# Side-chain requirements for a nanobody against a Tox-MPTase3 domain-containing protein

The site poses a problem of mixed chemistry: a binder must cover aromatic and aliphatic side chains on strands and loops while accommodating an arginine and polar backbone groups. The target is a Tox-MPTase3 domain-containing protein from an Elusimicrobiota bacterium, possibly a single domain of it, and the binder is a 119-residue nanobody. All structures, and all gains, losses and neutral effects described here, are computed rather than measured.

Target sequence: MDGKKIPESCTCYHVRKRLETVNKYLAGYNQHQPLTQTDPTATTIAMTSCLWGINRPWTYNYPGFYTLDPDIQAGITIHENEHRQQCINMGQKRYMELQKEKEYVLEVPAYTKERDFLEGKLTEKCK

Starting nanobody: QVKLQESGGGLVQPGGSLRLSCASSVPVSSINILGWYRQAPGKQRELVAGIIDGDELVYADSVKGRFTISRDDAKNTVFLQMNSLTTEDTAVYYCNAQKVVGPGLGDYWGQGTQVTVSS

Structure prediction before any mutation:
Amino acid sequence: MDGKKIPESCTCYHVRKRLETVNKYLAGYNQHQPLTQTDPTATTIAMTSCLWGINRPWTYNYPGFYTLDPDIQAGITIHENEHRQQCINMGQKRYMELQKEKEYVLEVPAYTKERDFLEGKLTEKCK
Amino acid sequence: QVKLQESGGGLVQPGGSLRLSCASSVPVSSINILGWYRQAPGKQRELVAGIIDGDELVYADSVKGRFTISRDDAKNTVFLQMNSLTTEDTAVYYCNAQKVVGPGLGDYWGQGTQVTVSS
């Protein structure tokens, strides 16, 4: 917050800003563009890997994740949980192939779930 | 950046035991995922046992009840205790560490140690 009166809560401001980012990334991925082309300055907030030999998803939240508004954390967690389900459903080999070669296959569903959650938060809390 | 060195392999008769050690160049407490893998001639490398996030133990079905993974943080060492060995356990055994490095997950392997189970 910059100290000025804002017509909506800090949570709503942060949700709107994150939703803008998610929509930007979805637009790029829907055109099969890698994230590095859509936003060269993107930084990693969380990651999910699919562990070799056991097809177990593993998620790591970077320190910056814990500084975010709780609703933003929840949206990112929903995003990573989609990746965890993808690992379980398709197995490690297929998951890692797609992550390397066609990341949009994995990312569009994950960002779509994150977007839907954030839109729900706007409707619920930010009228 | 993470160097791993296995030891403790050798020749053992069926029913015997061996303890493998894996020395790490960094604290094992700083490693996100520790594992033992093995590869028999003509076969794919497979997971044997792992420690995830310091406390979740995983085992291949073929070794459950016979093998135990553990670690000693003071010695920066990961262990694999192998009991009730059979000829099917003959393989090169590899230590593996996965550690978050910057934006990614680093993956580090030792050179392997041979275990041969034969009468």
């Amino acid at each position: 917050m910059d100290g000025k009166k804002i017509p909506e809560s800090c949570t709503c401001y942060h949700v709107r800003k994150r939703l803008e980012t998610v929509n930007k990334y979805l637009a790029g991925y829907n055109q099969h563009q890698p994230l590095t082309q859509t936003d060269p300055t993107a930084t990693t907030i969380a990651m999910t890997s699919c562990l070799w030999g056991i097809n177990r998803p593993w998620t790591y939240n970077y320190p910056g994740f814990y500084t975010l508004d709780p609703d933003i954390q929840a949206g990112i967690t929903i995003h990573e949980n989609e990746h965890r389900q993808q690992c379980i459903n398709m197995g490690q080999k297929r998951y890692m192939e797609l992550q390397k070669e066609k990341e949009y296959v994995l990312e569009v569903p994950a960002y779509t779930k994150e977007r839907d959650f954030l839109e729900g938060k706007l409707t619920e809390k930010c009228k | 950046q993470v160097k791993l060195q296995e030891s403790g392999g050798g020749l053992v008769q069926p029913g015997g035991s061996l303890r493998l050690s894996c020395a790490s160049s960094v604290p094992v407490s700083s490693i996100n995922i520790l594992g033992w893998y093995r590869q028999a001639p003509g076969k794919q490398r497979e997971l044997v046992a792992g420690i995830i996030d310091g406390d979740e133990l995983v085992y291949a079905d073929s070794v459950k009840g016979r093998f135990t993974i553990s670690r000693d943080d003071a010695k920066n060492t990961v262990f694999l205790q192998m009991n009730s060995l059979t000829t099917e356990d003959t393989a090169v055994y590899y230590c593996n560490a996965q550690k978050v490095v910057g934006p990614g997950l680093g993956d580090y392997w030792g050179q392997g140690t041979q275990v041969t189970v034969s009468s």

Numbering is sequential along each chain and follows no antibody scheme. In the starting model, the nanobody's CDR1 and CDR2 meet target L51, I54, R56 and W58, while CDR3 reaches target M47, W58, Y60 and Y62. The framework lies against the target loop spanning W52 to I54. Each round modifies the best design so far, is compared with it, and is carried forward only where stated.

## Round 1: positions 32 and 105

With N to V at position 32 (CDR1) and L to Y at position 105 (CDR3), predicted binding is much weaker. Both original residues rest against target W58, and binder L105 also meets target M47. The variant cannot be placed reliably on the target, so its contacts offer no explanation.

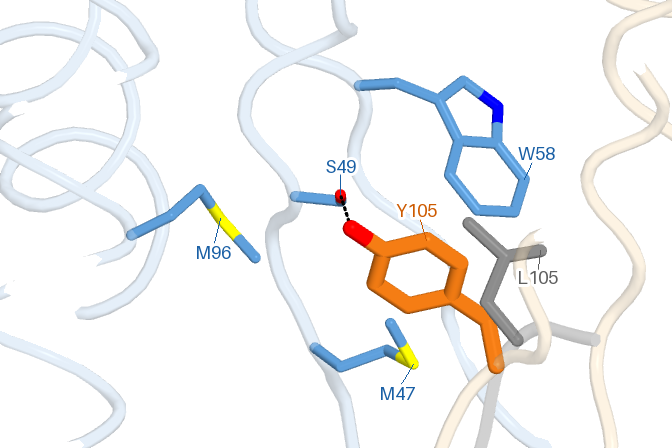
L to Y at position 105 near target M47, S49 and W58, with the old side chain gray, the new one orange and target residues blue. Each close-up shows one of several predicted models, with close polar atoms joined by dashes; the text counts only contacts that most of the models share.

## Round 2: position 33

I to K at position 33 (CDR1) is predicted to be deleterious. The isoleucine packs against target L51 and W58, whereas lysine retains only L51. Framework L47 also loses target G53. A flexible, charged side chain probably fits this hydrophobic patch poorly.

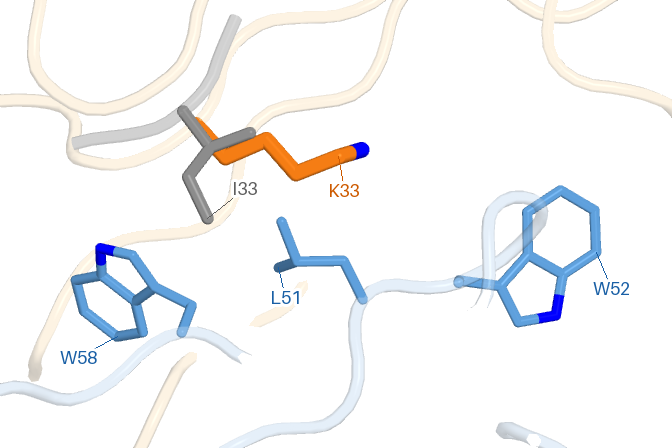
I to K at position 33, with target L51, W52 and W58.

## Round 3: positions 102 and 105

Combining G to A at position 102 with L to W at position 105, both in CDR3, greatly reduces predicted binding. The backbone hydrogen bonds from binder positions 102 and 103 to target Y62 disappear, and the tryptophan meets target M47 and S49 but misses W58. Framework Y37 also loses its hydrogen bond to the target W52 backbone. Added bulk at either position may displace the loop.

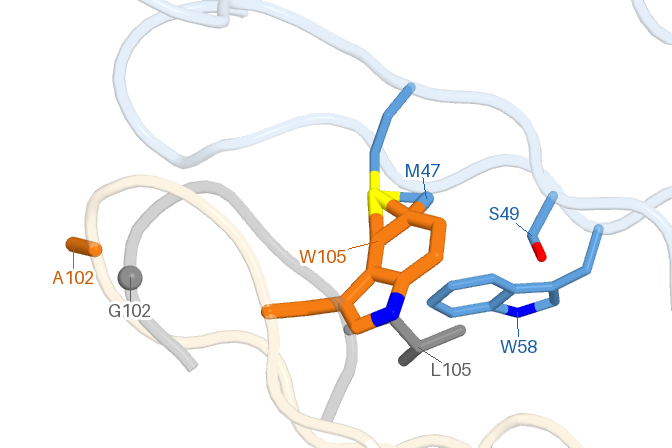
G to A at position 102 and L to W at position 105, with target M47, S49 and W58.

## Round 4: positions 56 and 103

The design carrying E to Y at position 56 (CDR2) and P to F at position 103 (CDR3) is expected to be a weaker binder. Tyrosine packs against and hydrogen-bonds to target R56 but cannot reproduce the glutamate's salt bridge. Phenylalanine lies against target T43 and T44, and the proline's backbone hydrogen bond to target Y62 is gone. Either loss could account for the result.

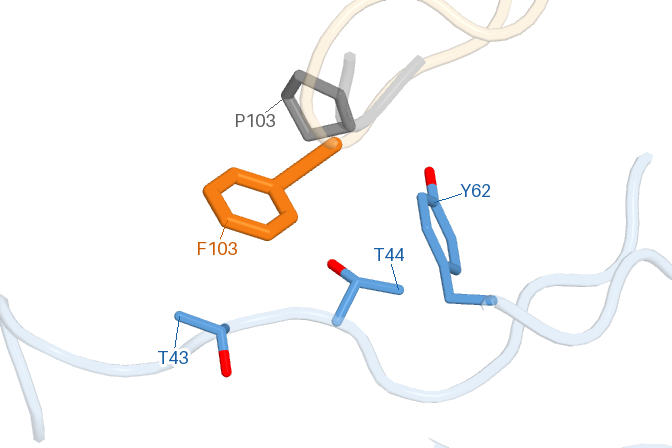
P to F at position 103, with target T43, T44 and Y62.

## Round 5: positions 52 and 58

I to M at position 52 (CDR2), together with V to M at nearby position 58, leaves predicted binding essentially unchanged. Binder M52 gives up target L51, keeps R56 and gains I54 and W58. Binder M58 covers target I54 as the valine does. Although framework L47 loses target G53, this region appears to tolerate rearranged hydrophobic packing.

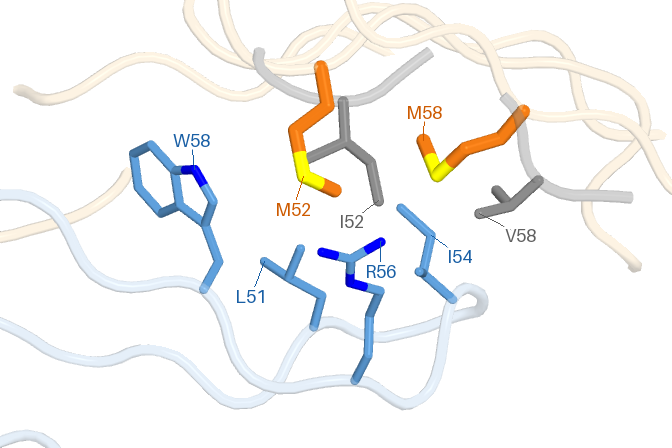
I to M at position 52 and V to M at position 58, with target L51, I54, R56 and W58.

## Round 6: positions 104 and 105

For G to E at position 104 and L to V at position 105, both in CDR3, predicted binding is sharply reduced. The contacts do not explain this: valine still meets target M47 and W58, and position 104 only grazes the target before and after. Lost glycine flexibility, the added charge or the shorter reach of valine may contribute.

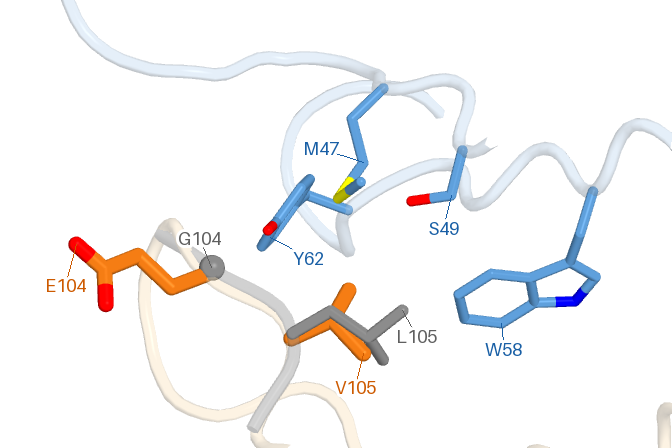
G to E at position 104 and L to V at position 105, with target M47, S49, W58 and Y62.

## Round 7: position 100

V to I at position 100 (CDR3) is predicted to be neutral. Isoleucine keeps the valine's packing against target W58, Y60 and Y62, though it loses M47. This aromatic cluster seems to accept either branched hydrophobic residue.

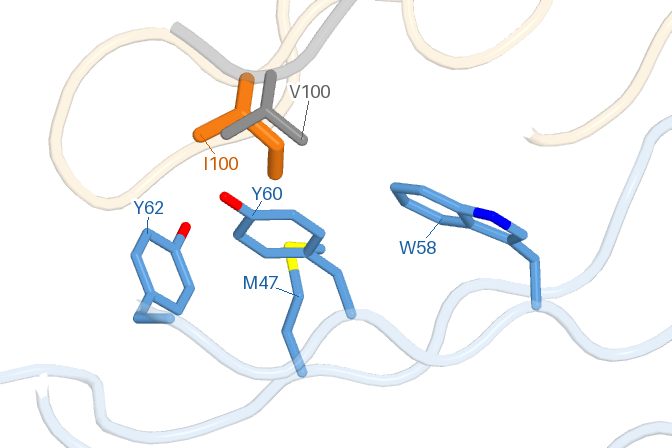
V to I at position 100, with target M47, W58, Y60 and Y62.

## Round 8: position 98

Q to R at position 98 (CDR3) is predicted to be strongly beneficial. Glutamine only brushes target L51, whereas arginine hydrogen-bonds to the backbone of target W52. Framework Y37 loses its own bond to that backbone, and binder I52 loses contact with target R56. The long arginine, with its donor-rich tip, plausibly serves the target loop better than the tyrosine does. This variant becomes the best design so far.

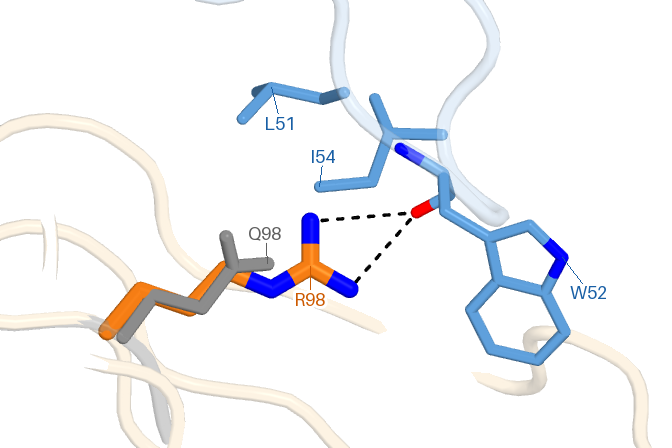
Q to R at position 98, with target L51, W52 and I54.

## Round 9: positions 98 and 106

Predicted binding is weaker with R to M at position 98 and G to P at position 106 (CDR3). Methionine is long but has no side-chain donor, so the bond to the target W52 backbone gives way to marginal contact with L51 and W52. Neither residue at position 106 engages the target consistently. The missing bond is a likely cause, although proline may also constrain the loop.

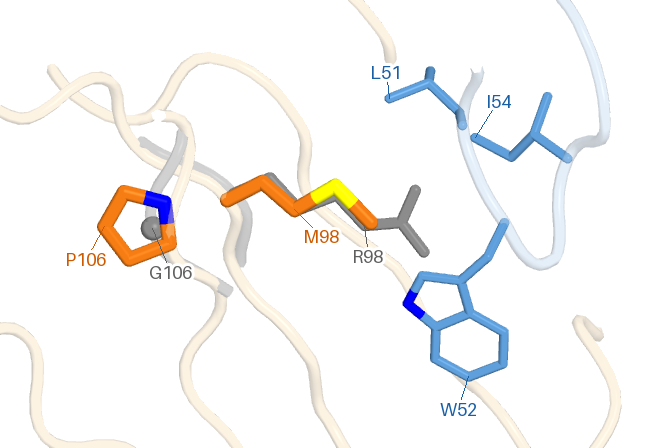
R to M at position 98 and G to P at position 106, with target L51, W52 and I54.

## Round 10: positions 56 and 106

E to D at position 56, paired with G to Q at position 106, improves predicted binding. Aspartate preserves the salt bridge to target R56, and glutamine, like glycine, makes no lasting target contact. The contacts therefore do not explain the gain, and neither substitution can be credited alone. Both join R98 in the best design so far.

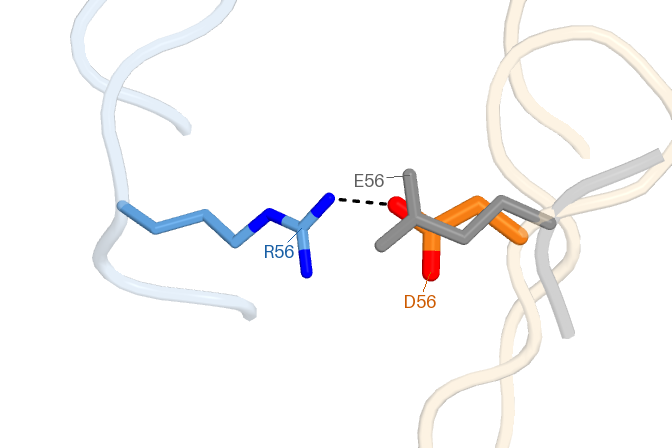
E to D at position 56, with target R56.

## Round 11: positions 53 and 104

Introducing D to Y at position 53 (CDR2) and G to V at position 104 is predicted to be deleterious. The aspartate packs against and hydrogen-bonds to target W58, which tyrosine scarcely reaches. Position 104 stays marginal to target M47 and Y62, but neighboring binder P103 loses its backbone bond to Y62. Valine may distort the loop, so both substitutions are suspect.

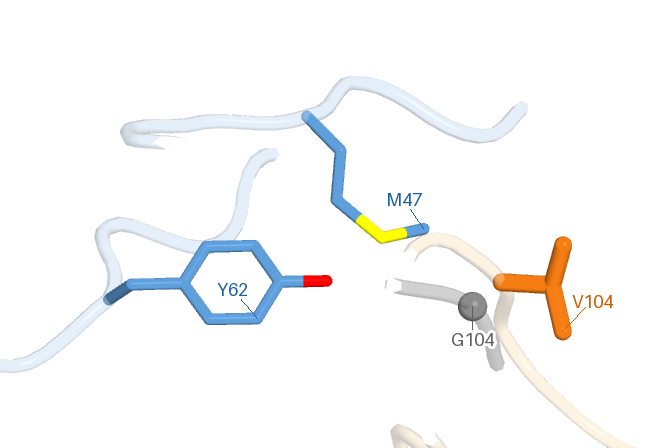
G to V at position 104, with target M47 and Y62.

## Round 12: positions 33 and 98

With I to L at position 33 and R to M at position 98, the design is expected to be a much weaker binder. Leucine keeps target W58 but loses L51, methionine forfeits the bond to the target W52 backbone, and binder I52 loses target I54. The decline exceeds that of round 9, which suggests, without isolating the effect, that shape matters at position 33 as well as hydrophobicity.

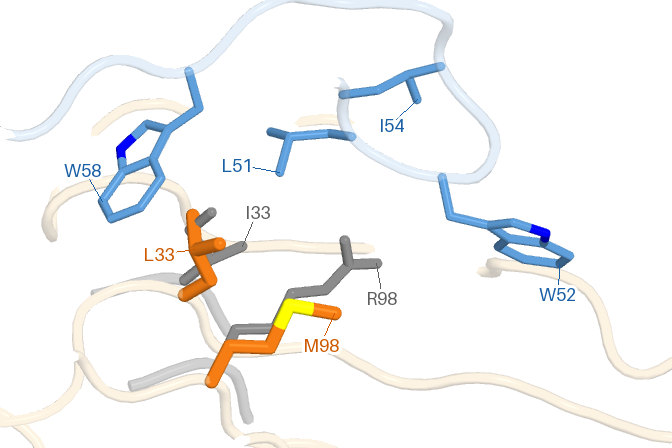
I to L at position 33 and R to M at position 98, with target L51, W52, I54 and W58.

## Round 13: positions 33 and 56

I to D at position 33, with D to E at position 56, makes predicted binding far weaker. No dependable bound arrangement emerges. Because glutamate at position 56 pairs with target R56 in earlier designs, the likelier cause is the carboxylate introduced where isoleucine covers target L51 and W58.

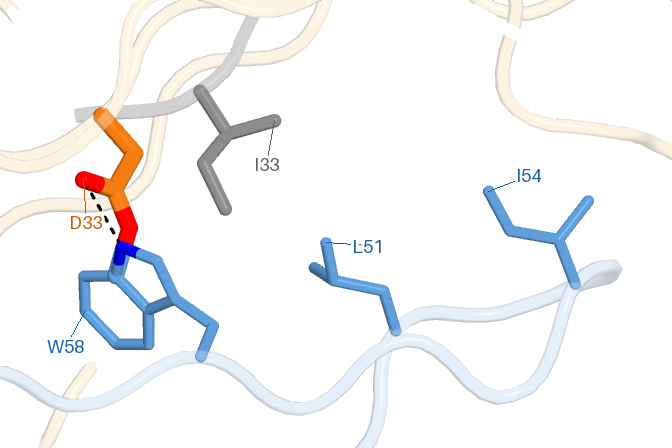
I to D at position 33, with target L51, I54 and W58.

## Round 14: position 33

I to K at position 33, now in the design containing D56, R98 and Q106, is predicted to be highly deleterious. Unlike in round 2, the complex cannot be modelled with confidence. Together, rounds 2, 13 and 14 suggest that the patch formed by target L51 and W58 disfavors charge of either sign here.

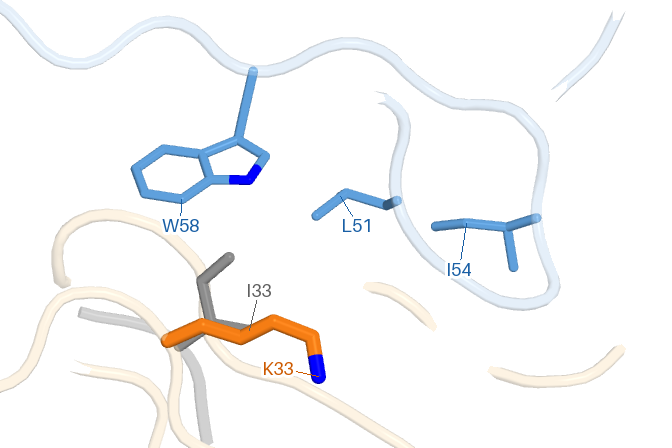
I to K at position 33, with target L51, I54 and W58.

## Round 15: positions 53 and 100

Predicted binding is reduced by D to Y at position 53 combined with V to I at position 100. Tyrosine again loses the hydrogen bond and most of the packing with target W58, while isoleucine retains the aromatic cluster but not target M47. Since the isoleucine alone is predicted to be neutral in round 7, position 53 probably accounts for the decline.

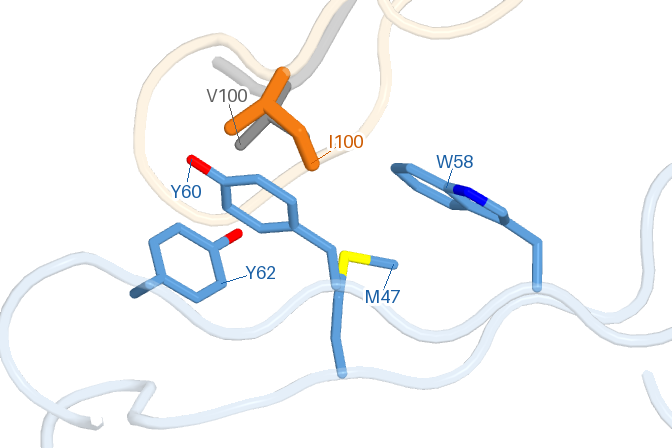
V to I at position 100, with target M47, W58, Y60 and Y62.

## Round 16: positions 53 and 105

D to E at position 53 and L to Y at position 105 give much weaker predicted binding. Glutamate keeps the hydrogen bond to target W58 but not the packing. Tyrosine spreads over target M47, S49 and W58, where leucine in this design meets only W58. Binder R98 leaves the target W52 backbone for S49 and W58, binder I52 shifts from target I54 to L51, and binder V100 loses target M47. The new contacts apparently fail to offset this rearrangement.

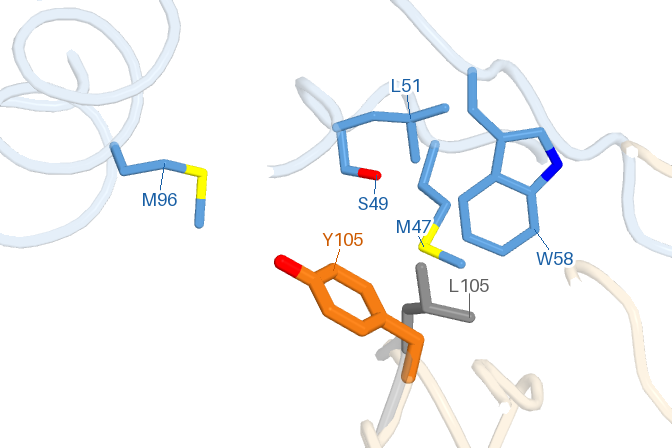
L to Y at position 105, with target M47, S49, L51 and W58.

## The final design and what the predictions favor

The best design overall comes from round 10 and carries E to D at position 56, Q to R at position 98 and G to Q at position 106. Its interface is modelled with confidence, and it is expected to be a much stronger binder than the starting nanobody.

Final nanobody: QVKLQESGGGLVQPGGSLRLSCASSVPVSSINILGWYRQAPGKQRELVAGIIDGDDLVYADSVKGRFTISRDDAKNTVFLQMNSLTTEDTAVYYCNARKVVGPGLQDYWGQGTQVTVSS

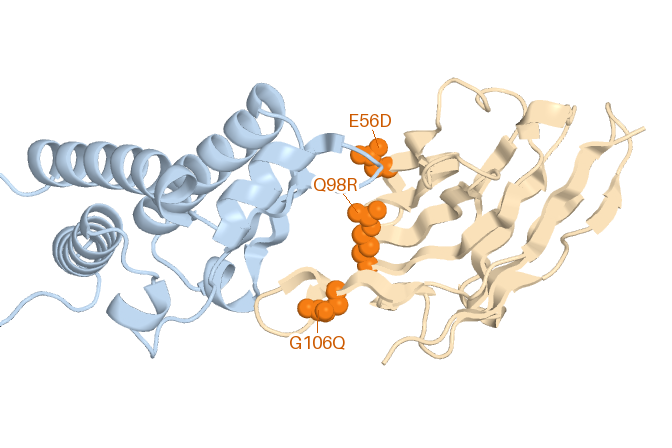
The whole final complex, with the target pale blue, the binder pale orange and side chains that differ from the start as orange spheres.

The predictions favor close hydrophobic packing around target W58, supported by well-placed polar groups. On the binder, this means isoleucine at position 33 against target L51 and W58, valine or isoleucine at 100 against the aromatic cluster, and probably leucine at 105. The favored polar residues are arginine at 98 for the target W52 backbone, aspartate at 53 for target W58, and an acid at 56 for target R56. Framework Y37, R45 and W109, never varied, surround target W52, while binder positions 52 and 58 tolerate methionine.

The predictions argue against charge at position 33, loss of the donor at 98 and tyrosine at 53. They also favor preserving binder G102, P103, G104 and L105, the segment whose backbone bonds to target Y62. Every variant that alters it has weaker predicted binding, although none tests those positions singly.